# Design review: a nanobody against a Duganella histidine kinase

The nanobody covered a patch of a histidine kinase from an unclassified Duganella, where an aspartate-bearing loop runs between a short helix and strands with exposed hydrophobic side chains. Nothing was measured in a lab: the structures and the calls on each effect were all computed.

Target sequence: MKLLKNLGFGILLSCALLSPVLAGDKGSRDEAVSLTKKAVAFFGANGGAKTYAEINSNPERFVDRDLYVYVIDTKGIILAHGATPKVIGKDLSQVRDADGTYFVQQIIALVTANKAGWVDYKWVNPVTKQIESKSTYVEPIDGLGFAVGVYR

Starting nanobody: QVQLQESGGGLVQAGGSLRLSCAASGRTSDIPSMGWFRQAPGKEREFVATVVFIVDFIVYADFVKGRFTLSRDNAKNMVYLQMNSLKPEDTAVYYCGAKVGLSLAPTPESYDYWGQGTQVTVSS

Numbering is sequential along each chain and follows no antibody scheme. In the starting binder's CDR2, I54, V55, F57 and V59 rested against target L92, W123, V124 and I131 respectively, and D56 formed a salt bridge with target K86. CDR3 followed the target loop from Q94 to A98, with binder L102 and L104 making backbone hydrogen bonds to target R96.

## 1. A105R

With A105R included, the binder was predicted to underperform the starting design. The CDR3 alanine had sat against target A98, whereas the arginine variant could not be placed reliably. Target D97 and D99 might seem to invite a positive charge, but nearby R96 may have repelled it. The start remained the running best.

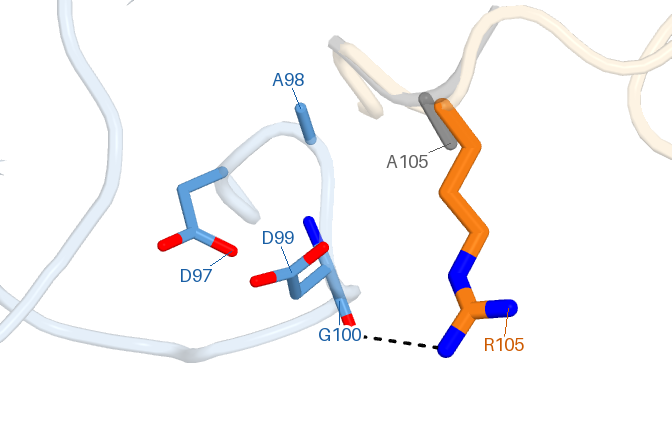
A105R beside target D97, A98, D99 and G100, with the old side chain gray, the new one orange and target residues blue. Only one of the repeated predictions is pictured each time, with dashes for its possible hydrogen bonds; the description keeps to bonds found in a majority of the models.

## 2. F57S+A105Y

Compared with the running best, the binder carrying F57S+A105Y showed a gain in predicted affinity. Binder position 57 traded target V124 for I131. The tyrosine lay against target R96, D99 and G100, and its backbone hydrogen-bonded to that of D97.

The pose shifted too, adding hydrogen bonds from binder F53 to target K86 and from binder S103 to the target R96 backbone, while binder D56, V59 and L102 lost some packing. Neither mutation could be credited alone, and both were carried forward.

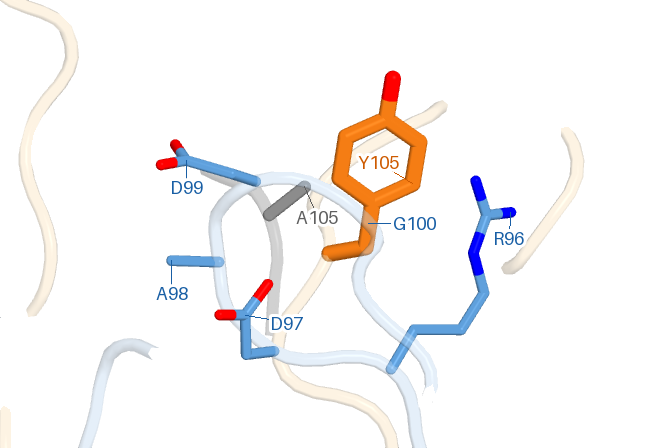
A105Y with the target loop from R96 to G100.

## 3. S103T+Y105T

S103T+Y105T was computed to be strongly unfavorable and was dropped. Binder S103 and Y105 had both hydrogen-bonded to the target loop's backbone, and no dependable pose survived their replacement. Threonine keeps serine's hydroxyl, but its extra methyl may have crowded target R96.

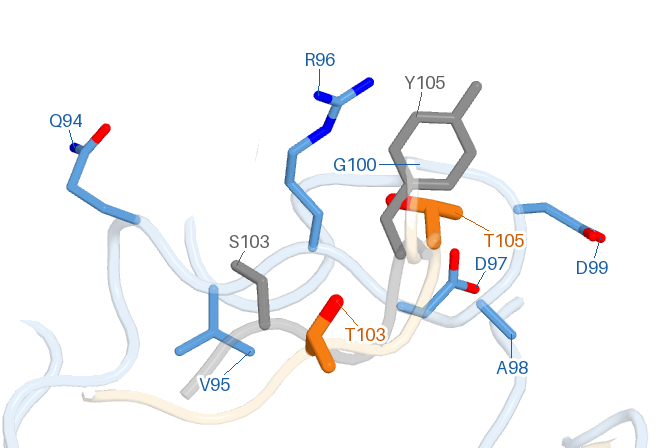
S103T+Y105T laid onto the earlier pose, with target Q94 to G100.

## 4. V55L+Y105T

The V55L+Y105T candidate was expected to be less able to bind and was set aside. Binder L55 retained target W123 but not V124, and T105 only grazed the loop that tyrosine had covered. Binder I54 picked up target K90, but binder S103 lost its hydrogen bond and packing with R96, suggesting a loosened CDR3.

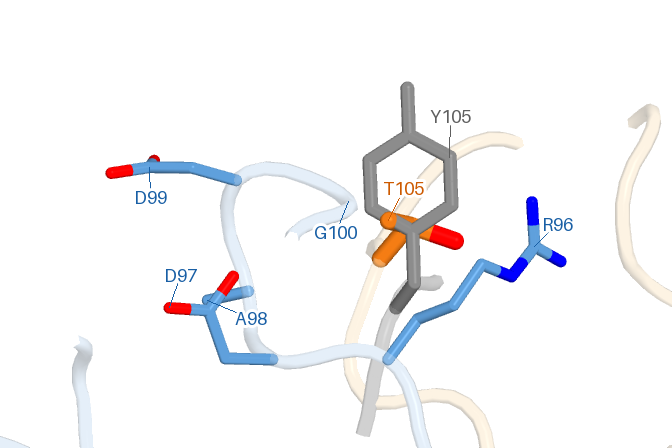
Y105T with target R96 to G100.

## 5. S103V+Y105F

For S103V+Y105F, predicted binding was greatly weakened relative to the running best, which stayed in place. The earlier contacts along the target loop gave way to an uncertain pose. Both mutations removed a hydroxyl, and the serine's, which had bonded to the target R96 backbone, was plausibly the costlier loss.

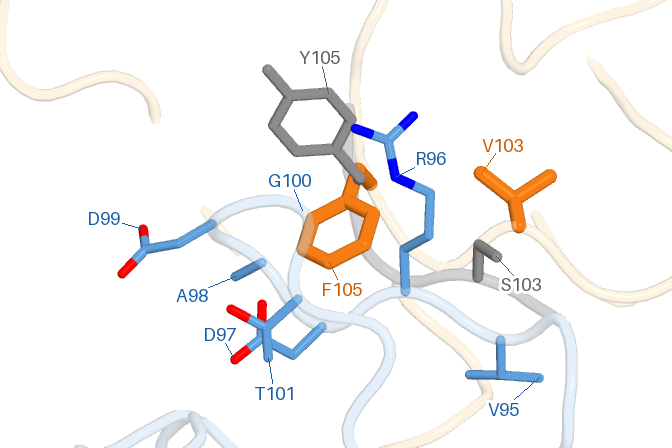
S103V+Y105F laid onto the earlier pose, with target V95 to T101.

## 6. I54R+S57D

With I54R+S57D in place, the modelled binder fell far short of the running best, and neither mutation was kept. Binder I54 had brushed target T84, K86 and V87, while S57 had met target I131. No credible placement remained, perhaps because arginine approached a lysine and aspartate faced a hydrophobic side chain.

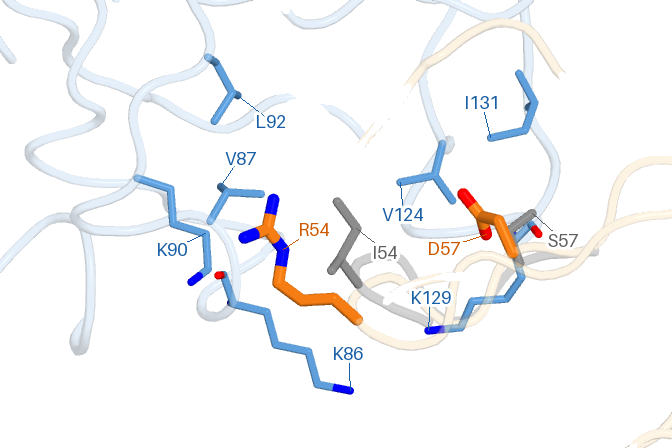
I54R+S57D laid onto the earlier pose, with target residues including K86, V87, K129 and I131.

## 7. Y105L+P106N

With Y105L+P106N included, the binder was predicted to outbind the running best, which it replaced. Binder L105 only skimmed the target loop and lacked tyrosine's backbone bond to D97. N106 gave up proline's faint touch on target A98, and binder S57 left target I131. These thinner contacts did not explain the gain.

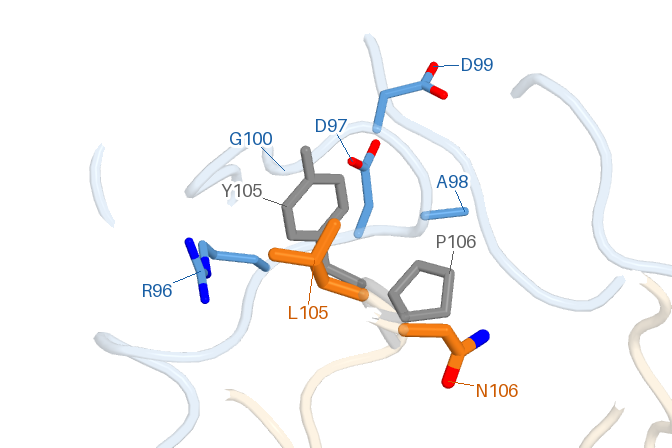
Y105L+P106N with target R96 to G100.

## 8. S103M

Against the running best, the binder carrying S103M showed a large loss of predicted affinity and was rejected. Serine had nestled against target R96 and hydrogen-bonded to its backbone, but methionine left the pose unresolved. This single mutation suggested that the position needed a small polar side chain, consistent with candidates 3 and 5.

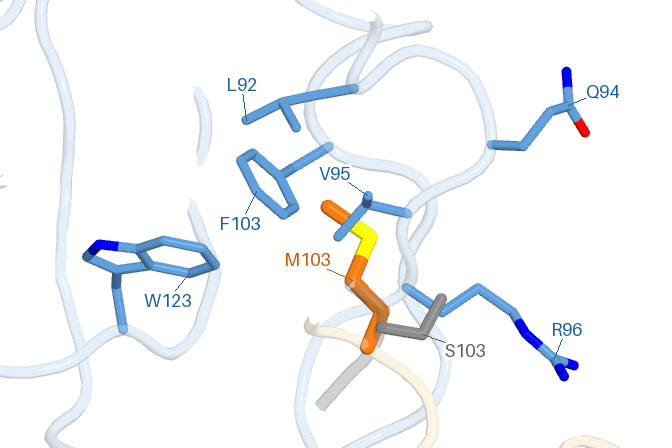
S103M laid onto the earlier pose, with target residues including V95, R96 and W123.

## 9. V55A+L104G

V55A+L104G was predicted to be highly unfavorable and went no further. Binder V55 had covered target W123 and V124, and binder L104 had contacted D97 and W123. The trimmed variant found no reliable pose, possibly because both mutations stripped hydrophobic surface from around the tryptophan. Glycine may also have made CDR3 too flexible.

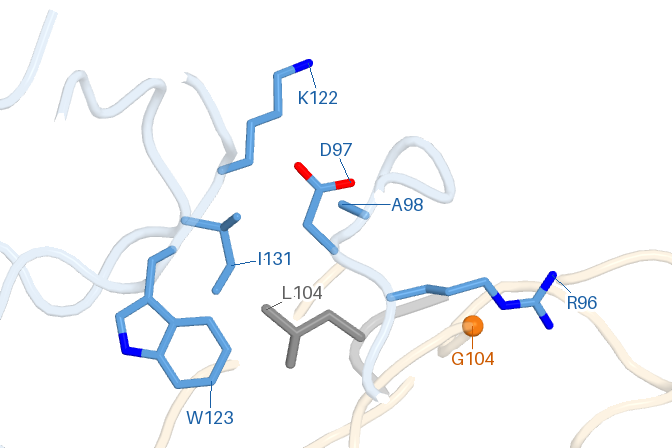
L104G laid onto the earlier pose, with target residues including R96, D97 and W123.

## 10. V55H+L102D

The V55H+L102D candidate was expected to be far less able to bind and was discarded. Binder V55 had leaned on target W123 and V124, and binder L102 on target K90 and V95. The variant's placement was uncertain. Aspartate could in principle pair with K90, but polar replacements probably sacrificed useful nonpolar packing.

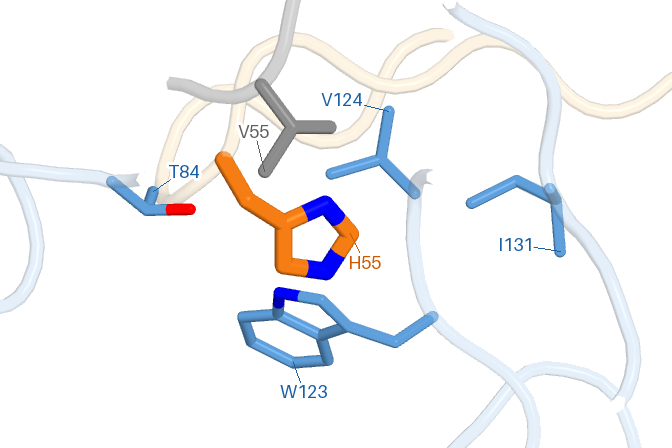
V55H with target T84, W123, V124 and I131.

## 11. I54Q+D56Q

For I54Q+D56Q, computed binding was much weaker, so the running best stood. Binder I54 had lain against target K86 and V87, with D56 just reaching target K129. The glutamines yielded no trustworthy pose, which could reflect the lost hydrophobic contact, the lost negative charge, or both.

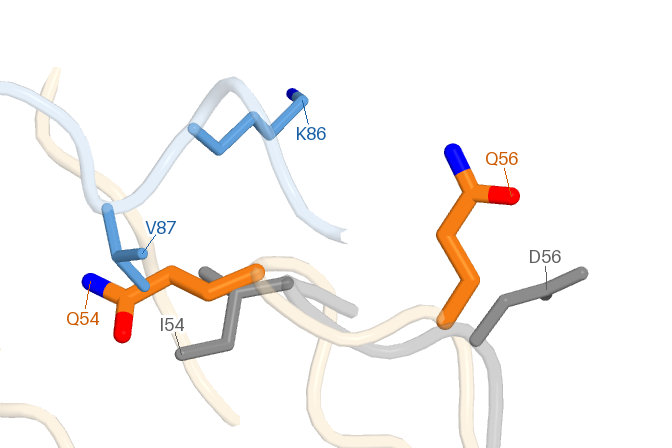
I54Q+D56Q with target K86 and V87.

## 12. V55L

With V55L in place, the binder outperformed the running best in prediction, and the mutation was adopted. Leucine kept valine's contacts with target W123 and V124, perhaps filling the space better, and binder D56 gained a salt bridge with target K129. This pointed to Y105T as the likelier liability in candidate 4, although the background had since changed.

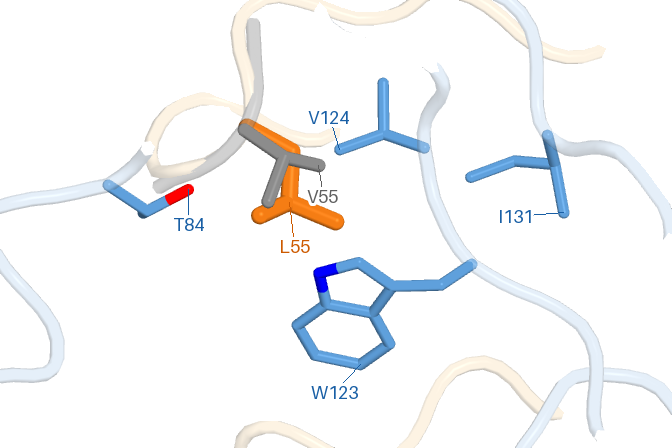
V55L with target T84, W123, V124 and I131.

## 13. L104Y

Once L104Y was included, the binder was predicted to trail the running best by a wide margin, so leucine stayed. It had fitted against target D97, A98 and W123 while its backbone bonded to R96. Tyrosine produced no convincing pose, possibly because its rigid ring did not fit that space.

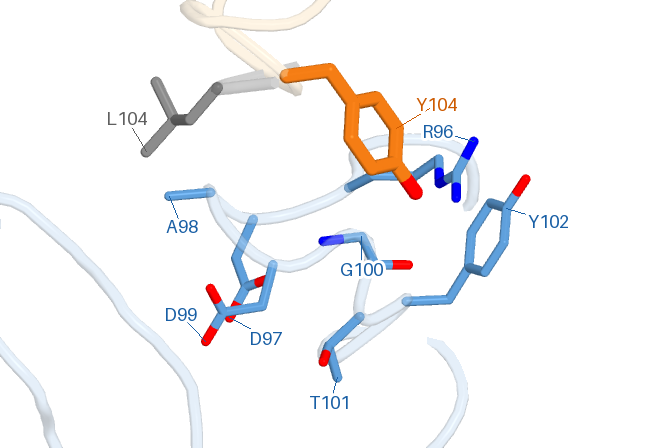
L104Y laid onto the earlier pose, with target R96 to Y102.

## 14. V52I+V100L

Relative to the running best, the binder carrying V52I+V100L gained predicted affinity, and both mutations were kept. Neither valine had contacted the target consistently. Binder I52 now lightly touched target I131, while binder L100 still made no lasting contact. The contacts explained little, though better support for the binding loops was possible.

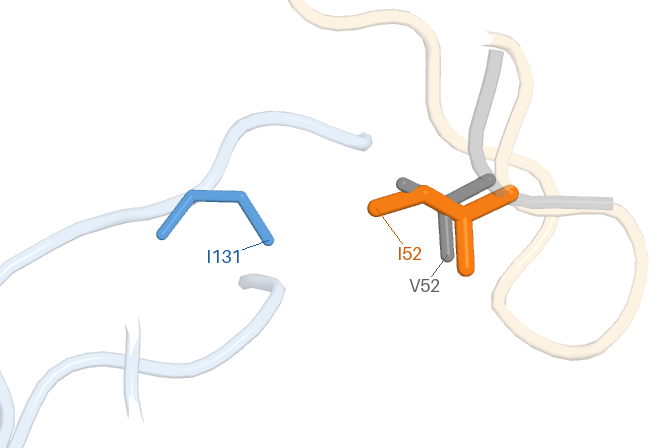
V52I with target I131.

## 15. L102Y+L104M

L102Y+L104M was modelled as strongly unfavorable and was not retained. Binder L102 had rested on target K90, and binder L104 had spanned target D97, A98, W123 and I131. The variant could not be positioned with confidence. Both replacements were largely nonpolar, suggesting that leucine's shape mattered at one or both sites.

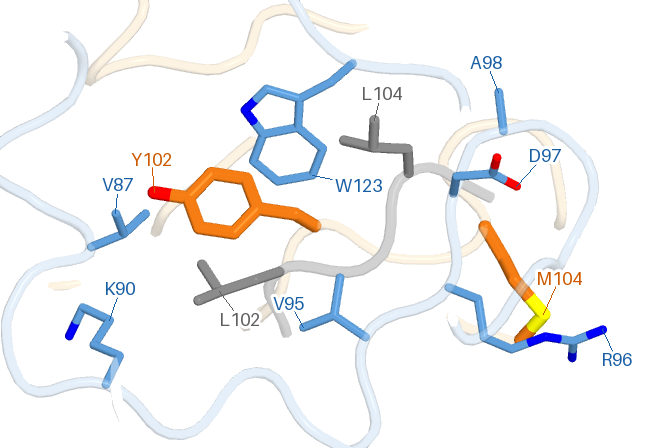
L102Y+L104M laid onto the earlier pose, with target residues including K90, V95, R96 and W123.

## The resulting design and the target's preferences

The overall best was candidate 14, carrying V52I+V55L+F57S+V100L+A105L+P106N relative to the start. It was predicted to bind far better than the start, with a confidently modelled interface.

Final nanobody: QVQLQESGGGLVQAGGSLRLSCAASGRTSDIPSMGWFRQAPGKEREFVATVIFILDSIVYADFVKGRFTLSRDNAKNMVYLQMNSLKPEDTAVYYCGAKLGLSLLNTPESYDYWGQGTQVTVSS

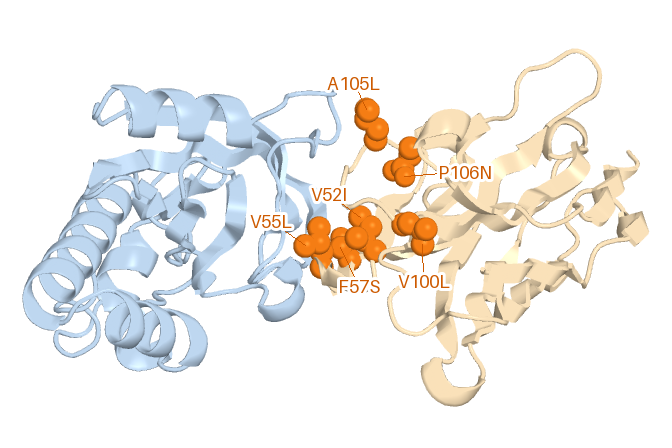
The final complex, with the target pale blue, the binder pale orange and side chains differing from the start as orange spheres.

The predictions favored a CDR3 hydrogen-bonded to the backbone of target R96, with serine at binder position 103 flanked by leucines at 102 and 104. Binder position 105 accepted tyrosine or leucine in improved pairs. In CDR2, they favored leucine at 55 over target W123 and V124, hydrophobic I54 against target K86, and acidic D56 and small polar S57 engaging target K129.

The predictions argued against enlarging binder S103, replacing L104, or putting arginine, and probably threonine, at 105. Polar or charged residues at binder positions 54, 55 and 102 were also disfavored, although that evidence came only from paired mutations.